Target (peptidase S24/S26A/S26B/S26C domain-containing protein from Chromatiaceae): MKLHHQQAVLGPDGCLAAALDDGEQVVLRVTGDCMTPDLQDRAKVRVARSRLFVPGDVVAFYSVHQHRLMMHRFLGYVRSHGQWKLMTMADRGVRPDPLVAWPGVLGRVVAQSDRAYQVAPGKRLLAVGRYIVFCSRLLARHR
Starting binder, a 65-residue minibinder: MTKEEIYEKYVKEFEEALNAGAKEAPSLPPDGFSGIFFENDSTKEGKEKDLKKYKKFLAFYLSFL

Predicted complex (target, then binder):
């Protein structure tokens, strides 16, 4: 009976696979300076659900390691323990974040301060380069 | 408290904040998503849209507790 499962959704479903349905957006406040100058501390950003990211996009996600929402640069996908995960990295950081599992992904930053957020081509090229470097380091560690 | 009781408590607190004219949602448990903005007008329809979005974020956040 599908109706009984749906009636329990207000309770401890514990598994809304994503916080946003397709087409939904939310405005959030950026915290910290890890993405400066592109995203300023305390700026308002609009996040849209996305099922596909390309290098250079900014992903909003919940970090189980930091116990908070984070917004970092997407570098690329990594297969880990039979699942596809996201490699992300702060613009001002020196190493990638712990890999991000899909249940923790909120979406992609699409606007800042009511203006569409456009990723500069240089930022995308840098993200690709970082992805190659850090994936190579992952492979070397698993020899 | 059960996750259902936490959910209902915080939804009620959000409704109270929204009706009182607050600009941001109350903190999520435990001190999670502060800074979610009410972005719709103060009409009944606008408040219902903001409340619907908050409910989704709260349910998502509770999935990690």
């Amino acid at each position: 009976m599908k109706l009984h499962h749906q009636q329990a959704v207000l309770g401890p479903d514990g598994c809304l696979a994503a916080a946003l349905d397709d087409g939904e957006q939310v405005v959030l406040r950026v915290t910290g300076d890890c993405m400066t100058p592109d995203l300023q501390d305390r700026a308002k950003v609009r996040v849209a659900r996305s099922r596909l990211f390309v290098p250079g996009d900014v992903v909003a996600f919940y970090s189980v390691h930091q116990h908070r929402l984070m917004m970092h640069r997407f570098l690329g996908y990594v297969r880990s323990h039979g699942q596809w995960k996201l490699m992300t990295m702060a613009d001002r950081g020196v190493r990638p974040d712990p890999l991000v599992a899909w249940p923790g992904v909120l979406g992609r930053v699409v606007a800042q301060s009511d203006r569409a957020y456009q990723v500069a081509p240089g930022k995308r090229l840098l993200a690709v380069g970082r992805y190659i470097v850090f994936c190579s380091r992952l492979l070397a560690r698993h020899r | 408290m059960t996750k259902e009781e936490i959910y209902e408590k915080y939804v009620k607190e959000f409704e109270e904040a929204l009706n009182a004219g607050a600009k941001e949602a109350p903190s999520l448990p435990p001190d999670g998503f502060s800074g979610i903005f009410f972005e719709n007008d103060s009409t009944k329809e606008g408040k219902e849209k903001d409340l619907k979005k908050y409910k989704k974020f709260l349910a998502f956040y509770l999935s990690f507790l």

The target's family includes signal peptidases and LexA-like repressors. The site combined a greasy surface (Ala19, Leu20, Val26, Val27, Leu28, Tyr62, Leu69, Leu106) with charged residues: Asp21 and Glu24 on one side, Arg29, Lys44 and Arg46 on another. In the starting model, the binder's Phe37 lay on a strand that hydrogen-bonded, backbone to backbone, with the target's Val27. Phe57, Phe60, Tyr61 and Phe64, on a binder helix, covered greasy target residues. Binder Glu24 and Glu39 paired with the target's Arg29 and Arg46, and binder Lys56 with its Asp21 and Glu24. All structures were computed, and binding was judged from those predictions, not measured.

Trial 1 tested I36M. Ile36, on the binder's strand, made only light contact with the target's Val26, Val27 and Leu28. The mutant was predicted to bind about as well as the working design, which stayed unchanged. Met36 rested against Val26 and Leu28, probably a near-even exchange of one greasy side chain for another.

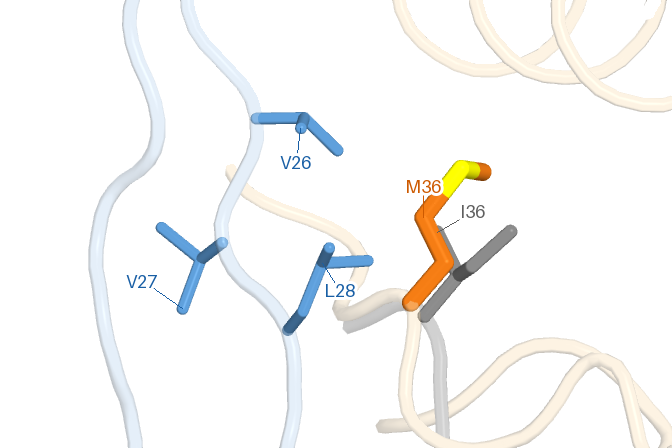
Close-up of I36M, with the old side chain in gray, the new one in orange and the target's Val26, Val27 and Leu28 in blue. Each close-up shows one of several predicted models, with close polar atoms joined by dashes; the description keeps to bonds found in a majority of the models.

Trial 2 combined F33Y and A59M. The binder's Phe33, in a loop, sat against the target's Leu69, while Ala59, on the helix, had no steady contact. Predicted binding was essentially level, and neither mutation was kept. Tyr33 still touched Leu69 and Met59 reached the target's Leu3, but the binder shifted and its Phe57 gave up Ala19, Leu20 and Val26 for Leu28. Gains and losses may have cancelled; the pair cannot be separated here.

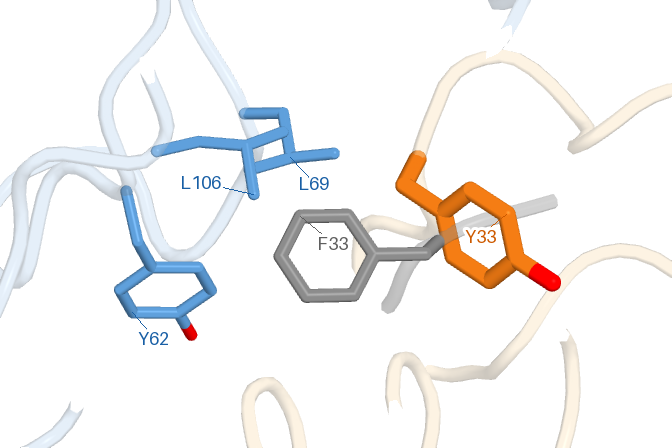
Close-up of F33Y, with the target's Tyr62, Leu69 and Leu106.

Trial 3 returned to position 36 with I36L, again replacing a side chain that lightly touched the target's Val26, Val27 and Leu28. No real difference in predicted binding emerged, so Ile36 remained. Leu36 settled on Val26 and Leu28. As with methionine, the likely reason is that one greasy side chain served about as well as another.

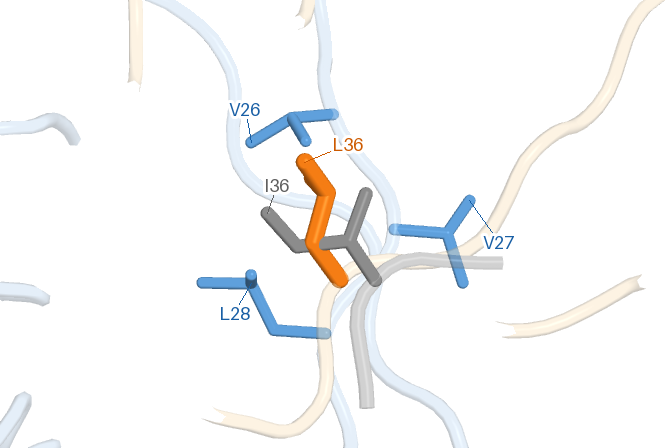
Close-up of I36L, with the target's Val26, Val27 and Leu28.

Trial 4 was F60Y. Phe60, on the binder's helix, lay among the target's Ala19, Tyr62, Gly104 and Leu106. The mutant matched the working design in predicted binding and was not adopted. Tyr60 hydrogen-bonded to the backbone of Gly104 and touched Leu16 and Ala19, but no longer packed against Tyr62 or Leu106. The new polar contact perhaps only paid for the lost greasy ones.

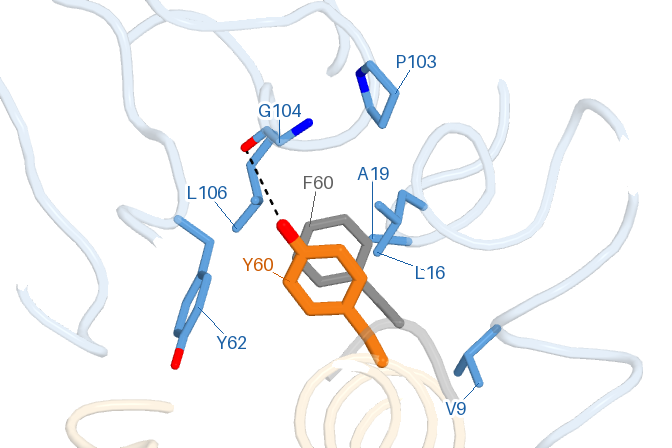
Close-up of F60Y, with the target's Val9, Leu16, Ala19, Tyr62, Pro103, Gly104 and Leu106.

Trial 5 took F33Y alone, again replacing the phenylalanine that rested on the target's Leu69. Once more the prediction was a tie, and Phe33 stayed. Tyr33 lost Leu69 and came only loosely near Arg29 and Arg68. The binder also shifted, its Phe57 moving onto Leu69 and away from Ala19, Leu20 and Val26. These contacts do not clearly explain the tie.

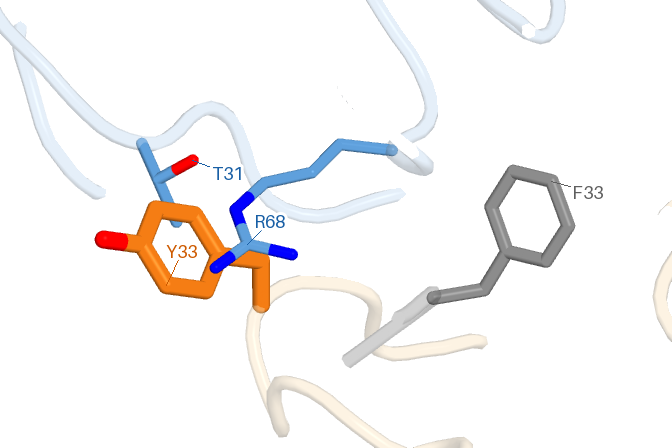
Close-up of F33Y, the old binder laid onto the new pose, with the target's Thr31 and Arg68.

Trial 6 tried F60W, at the helix position that packed against the target's Ala19, Tyr62, Gly104 and Leu106. This mutant was a better predicted binder, and Trp60 entered the working design. It kept all four contacts, added Leu69 and hydrogen-bonded to the backbone of Pro103. Tryptophan's larger aromatic surface, together with a polar N–H that tyrosine and phenylalanine lack, probably suited this mixed pocket.

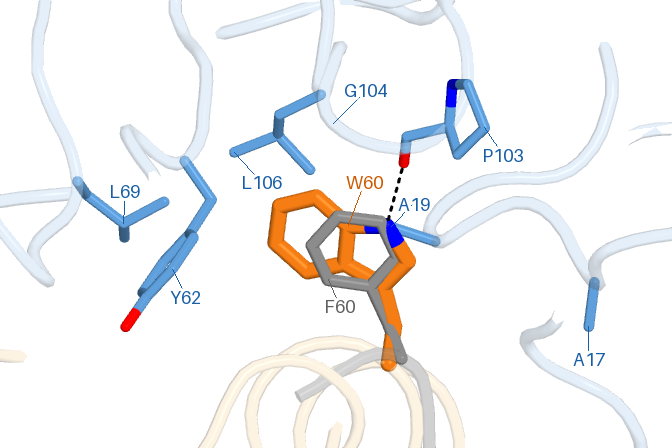
Close-up of F60W, with the target's Ala17, Ala19, Tyr62, Leu69, Pro103, Gly104 and Leu106.

Trial 7 was F33L, made with Trp60 in place. Phe33 now touched the target's Leu28 as well as Leu69. The change left predicted binding about where it was, and Phe33 was retained. Leu33 held on to Leu69 but not Leu28. The smaller greasy side chain apparently sufficed, which suggests that little depended on the aromatic ring here.

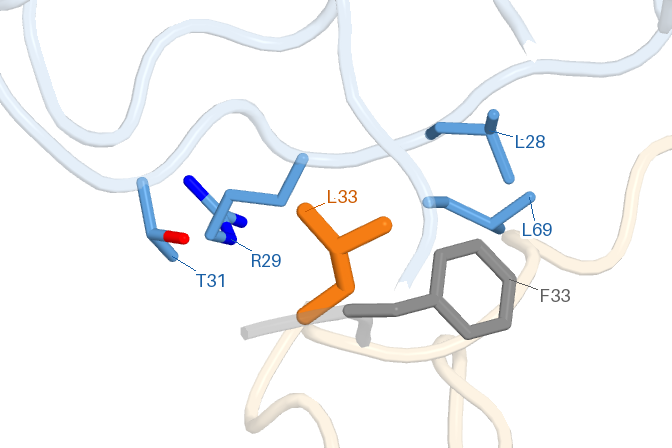
Close-up of F33L, with the target's Leu28, Arg29, Thr31 and Leu69.

Trial 8 paired K56R with F64T, both on the binder's helix. Lys56 formed salt bridges with the target's Asp21 and Glu24 and lay against Ala19 and Leu20; Phe64 covered Tyr62, Pro103 and Gly104. The double mutant was a poorer predicted binder and was dropped. Arg56 kept both salt bridges, whereas Thr64 kept only Tyr62. The loss of greasy surface at position 64 is the likelier cause, though neither mutation was tested alone.

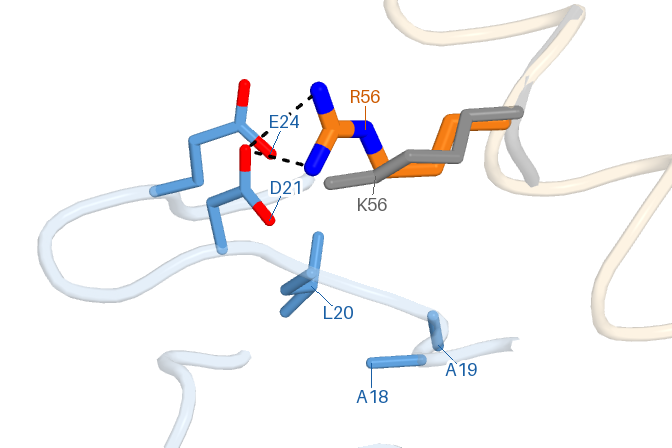
Close-up of K56R, with the target's Ala18, Ala19, Leu20, Asp21 and Glu24.

Trial 9 changed another helix lysine, K53R. The side chain of Lys53 hydrogen-bonded to the backbone of the target's Gln25. Predicted binding held steady, and the lysine was kept. Arg53 made the same hydrogen bond and also lay against Gln25. Both residues are positively charged and can hydrogen-bond, which probably explains the similar result.

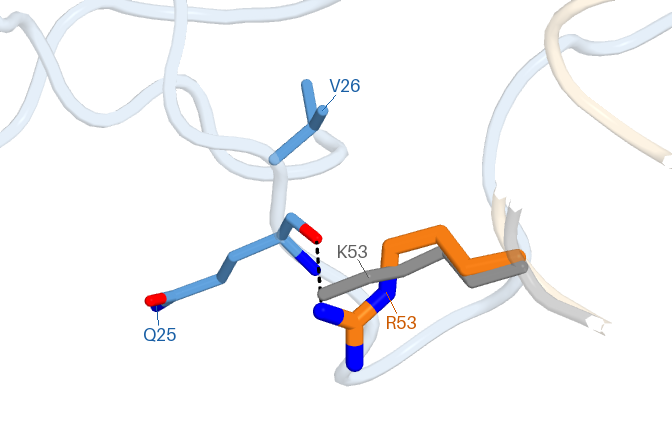
Close-up of K53R, with the target's Gln25 and Val26.

Trial 10 joined F33H to F37Q. Phe33 rested on the target's Leu28 and Leu69; Phe37, on the strand, covered Val27, Leu28, Arg29 and Lys44. The double mutant was a better predicted binder, and both mutations joined the working design. His33 moved to Arg68, while Gln37 kept Val27 and Leu28 and showed the backbone pairing with Val27. Polar side chains may suit this partly charged edge, but the gain belongs to the pair.

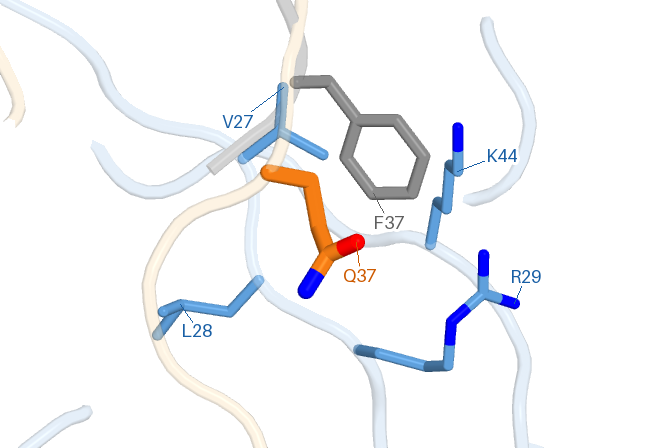
Close-up of F37Q, with the target's Val27, Leu28, Arg29 and Lys44.

Trial 11 put phenylalanine back at position 60, W60F, in the presence of His33 and Gln37. Trp60 touched the target's Ala19, Tyr62, Leu69, Gly104 and Leu106 and hydrogen-bonded to the backbone of Pro103. The reversal gave a far poorer predicted binder, so Trp60 stayed. Phe60 retained only Ala19 and Gly104. Lost aromatic surface and the missing hydrogen bond are the probable reasons.

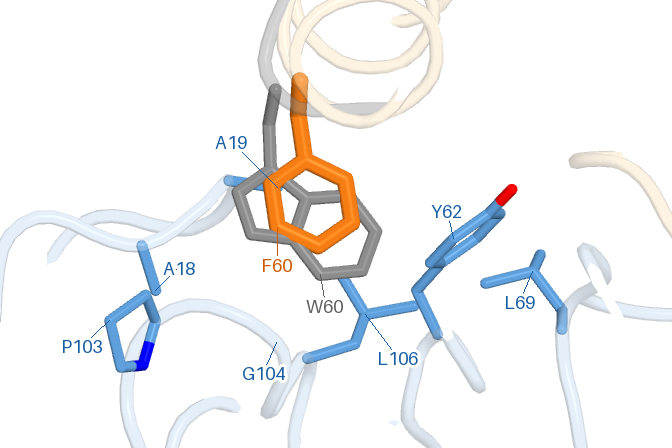
Close-up of W60F, with the target's Ala18, Ala19, Tyr62, Leu69, Pro103, Gly104 and Leu106.

Trial 12 made E39V. Glu39, in a binder loop, formed a salt bridge with the target's Arg46 and lay against Val27. Predicted binding became far poorer, and Glu39 was kept. Val39 gained backbone pairing with Val27 and touched Leu28, Arg29 and Lys44, yet the binder shifted and the salt bridge was gone. An uncharged side chain probably could not replace the negative charge beside these basic residues.

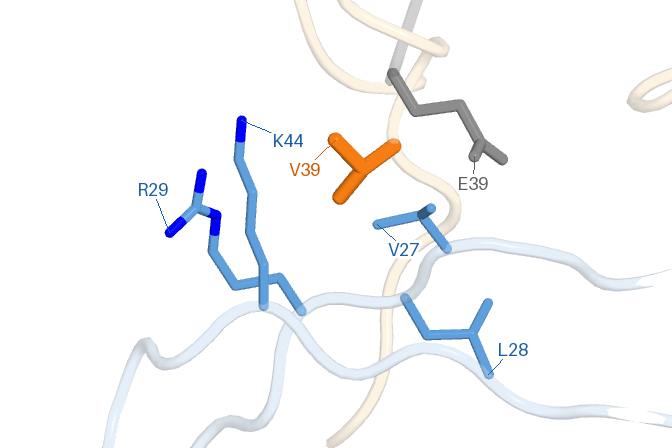
Close-up of E39V, the old binder laid onto the new pose, with the target's Val27, Leu28, Arg29 and Lys44.

Trial 13 reversed a charge on the helix with K53E. Lys53 hydrogen-bonded to the backbone of the target's Gln25 and lay against Val26. The mutant was a far poorer predicted binder and was set aside. Glu53 scarcely contacted Gln25 and lost the hydrogen bond. Its negative charge was probably also unwelcome near the target's acidic Asp21 and Glu24.

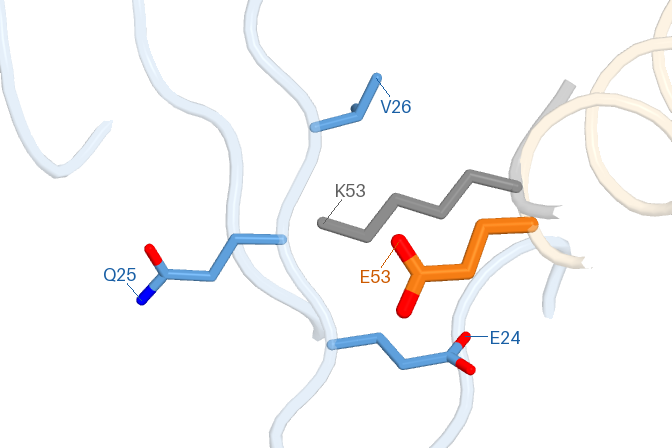
Close-up of K53E, with the target's Glu24, Gln25 and Val26.

Trial 14 combined F57M and F64I on the helix. Phe57 rested on the target's Leu69, and Phe64 on Tyr62, Pro103 and Gly104. Together they made a far poorer predicted binder, and both phenylalanines remained. Met57 moved to Leu20 and Leu106, Ile64 kept only Tyr62, and Trp60 lost Tyr62. Reduced aromatic packing is a plausible cause, but the two effects cannot be divided.

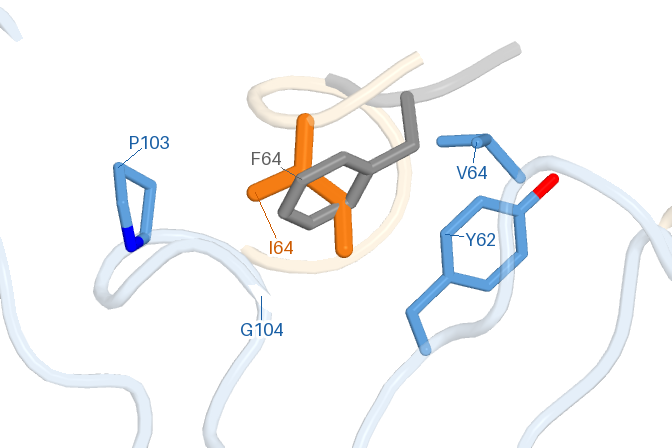
Close-up of F64I, with the target's Tyr62, Val64, Pro103 and Gly104.

Trial 15 was G35S, on the binder's strand. Gly35 only grazed the target's Val27, Leu28 and Leu69. The mutant was a better predicted binder, and Ser35 was taken into the working design. Residue 35 now paired backbone to backbone with Arg29, and the backbones of Gly32 and His33 bonded to Thr31. Serine is less flexible than glycine, which may have steadied this stretch; its side chain made no recorded contact of its own.

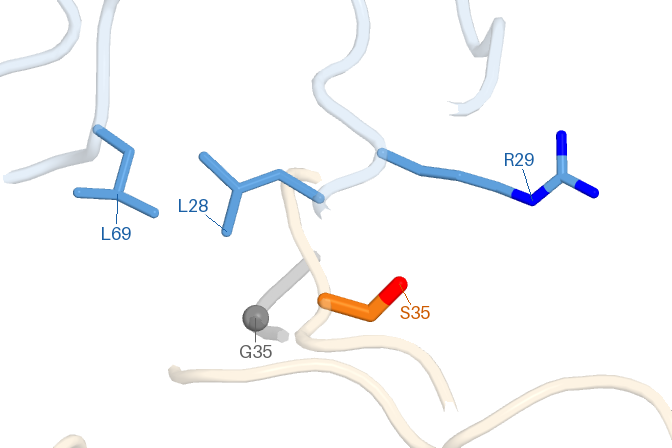
Close-up of G35S, with the target's Leu28, Arg29 and Leu69.

Trial 16 tested S42D, in a binder loop where Ser42 had no steady contact with the target. Predicted binding did not move appreciably, and the serine stayed. Asp42 likewise touched nothing steadily. The added charge was probably too remote from the target to matter.

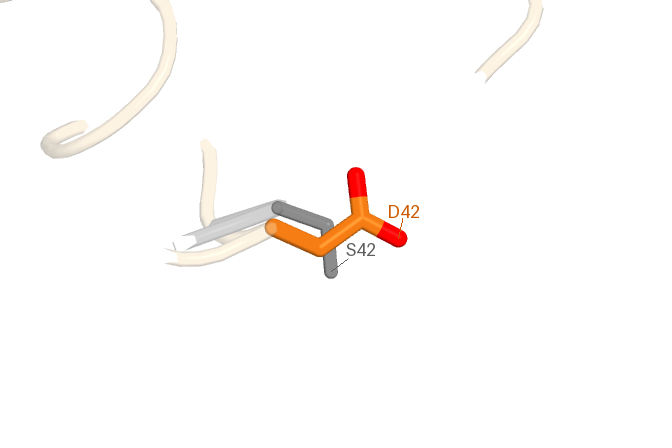
Close-up of S42D, with no target residue near enough to be drawn.

Trial 17 isolated position 64 with F64E. Phe64 packed against the target's Tyr62, Pro103 and Gly104. The result was a far poorer predicted binder, and Phe64 was kept. Glu64 held only Tyr62, and several contacts elsewhere disappeared. A charged side chain was probably a poor substitute for an aromatic one on this largely greasy patch.

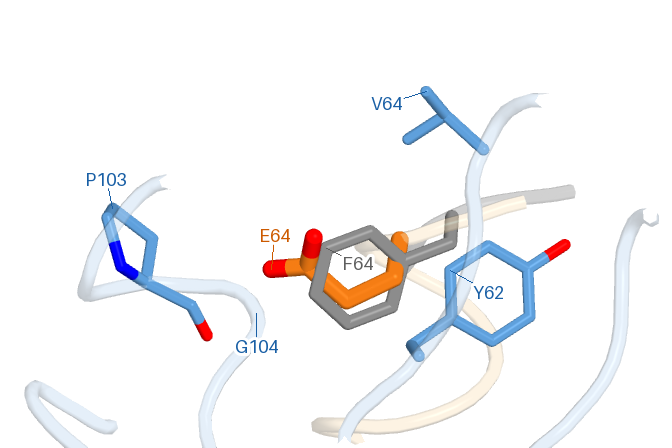
Close-up of F64E, with the target's Tyr62, Val64, Pro103 and Gly104.

Trial 18 paired S34L with W60F. Ser34, on the strand, touched the target's Val30 and Leu69; Trp60 held its broad set of contacts and the hydrogen bond to the Pro103 backbone. The pair was a far poorer predicted binder, and neither mutation was adopted. Leu34 kept the same two neighbors, but Phe60 touched only Cys15 and Ala19. Losing the tryptophan probably accounted for much of the drop, as W60F alone had also fared far worse; the share due to S34L is unknown.

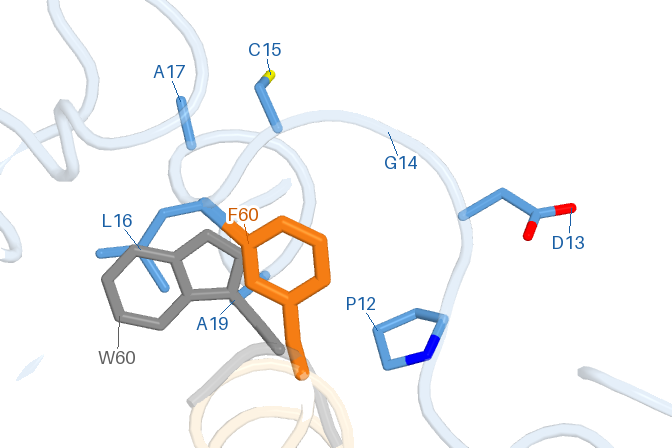
Close-up of W60F, with the target's Pro12, Asp13, Gly14, Cys15, Leu16, Ala17 and Ala19.

The best design overall was the one left by trial 15, carrying F33H, G35S, F37Q and F60W. It was a far better predicted binder than the starting design, with a confidently predicted interface.

Final binder: MTKEEIYEKYVKEFEEALNAGAKEAPSLPPDGHSSIQFENDSTKEGKEKDLKKYKKFLAWYLSFL

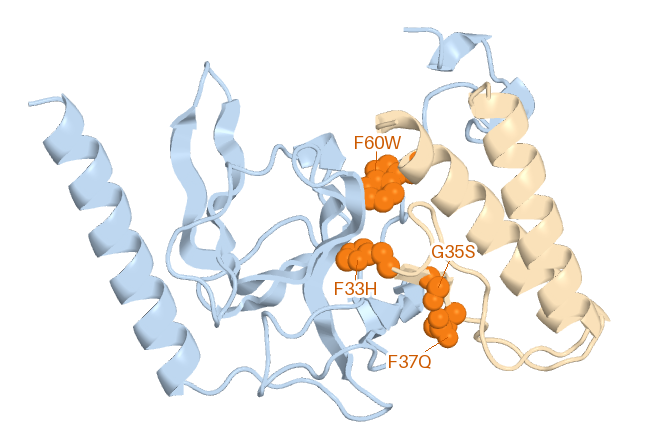
The whole final complex, with the target in pale blue, the binder in pale orange and the side chains that differ from the start as orange spheres.

On these predictions, the target favored a binder with an aromatic helix face, a paired strand and well-placed charges. Position 60 carried the clearest preference: tryptophan, which covered the pocket around the target's Ala19, Tyr62, Leu69 and Leu106 and bonded to the Pro103 backbone. Phenylalanine was poorer there, and tyrosine only equaled phenylalanine. Position 64 favored phenylalanine over glutamate; threonine and isoleucine also appeared in poorer designs, though each came with another mutation. Phe57 was best left alone, with the caution that methionine was tried only alongside F64I.

Charge had to match its surroundings. Position 53 accepted lysine or arginine, which bonded to the Gln25 backbone, but not glutamate. Position 39 favored glutamate, facing the target's Arg46, over valine. A positive residue at position 56 faced Asp21 and Glu24; arginine kept those salt bridges, but its own effect was never isolated.

Along the strand, serine was favored over glycine at position 35, while isoleucine, leucine and methionine were interchangeable at position 36. Histidine at 33 and glutamine at 37 were favored as a pair, with their separate shares unknown; tyrosine or leucine alone at 33 changed little. Changes away from the contact surface, as at position 42, offered little. The predictions advised against shrinking the aromatic at position 60, placing a negative charge at 53 or 64, or removing the one at 39.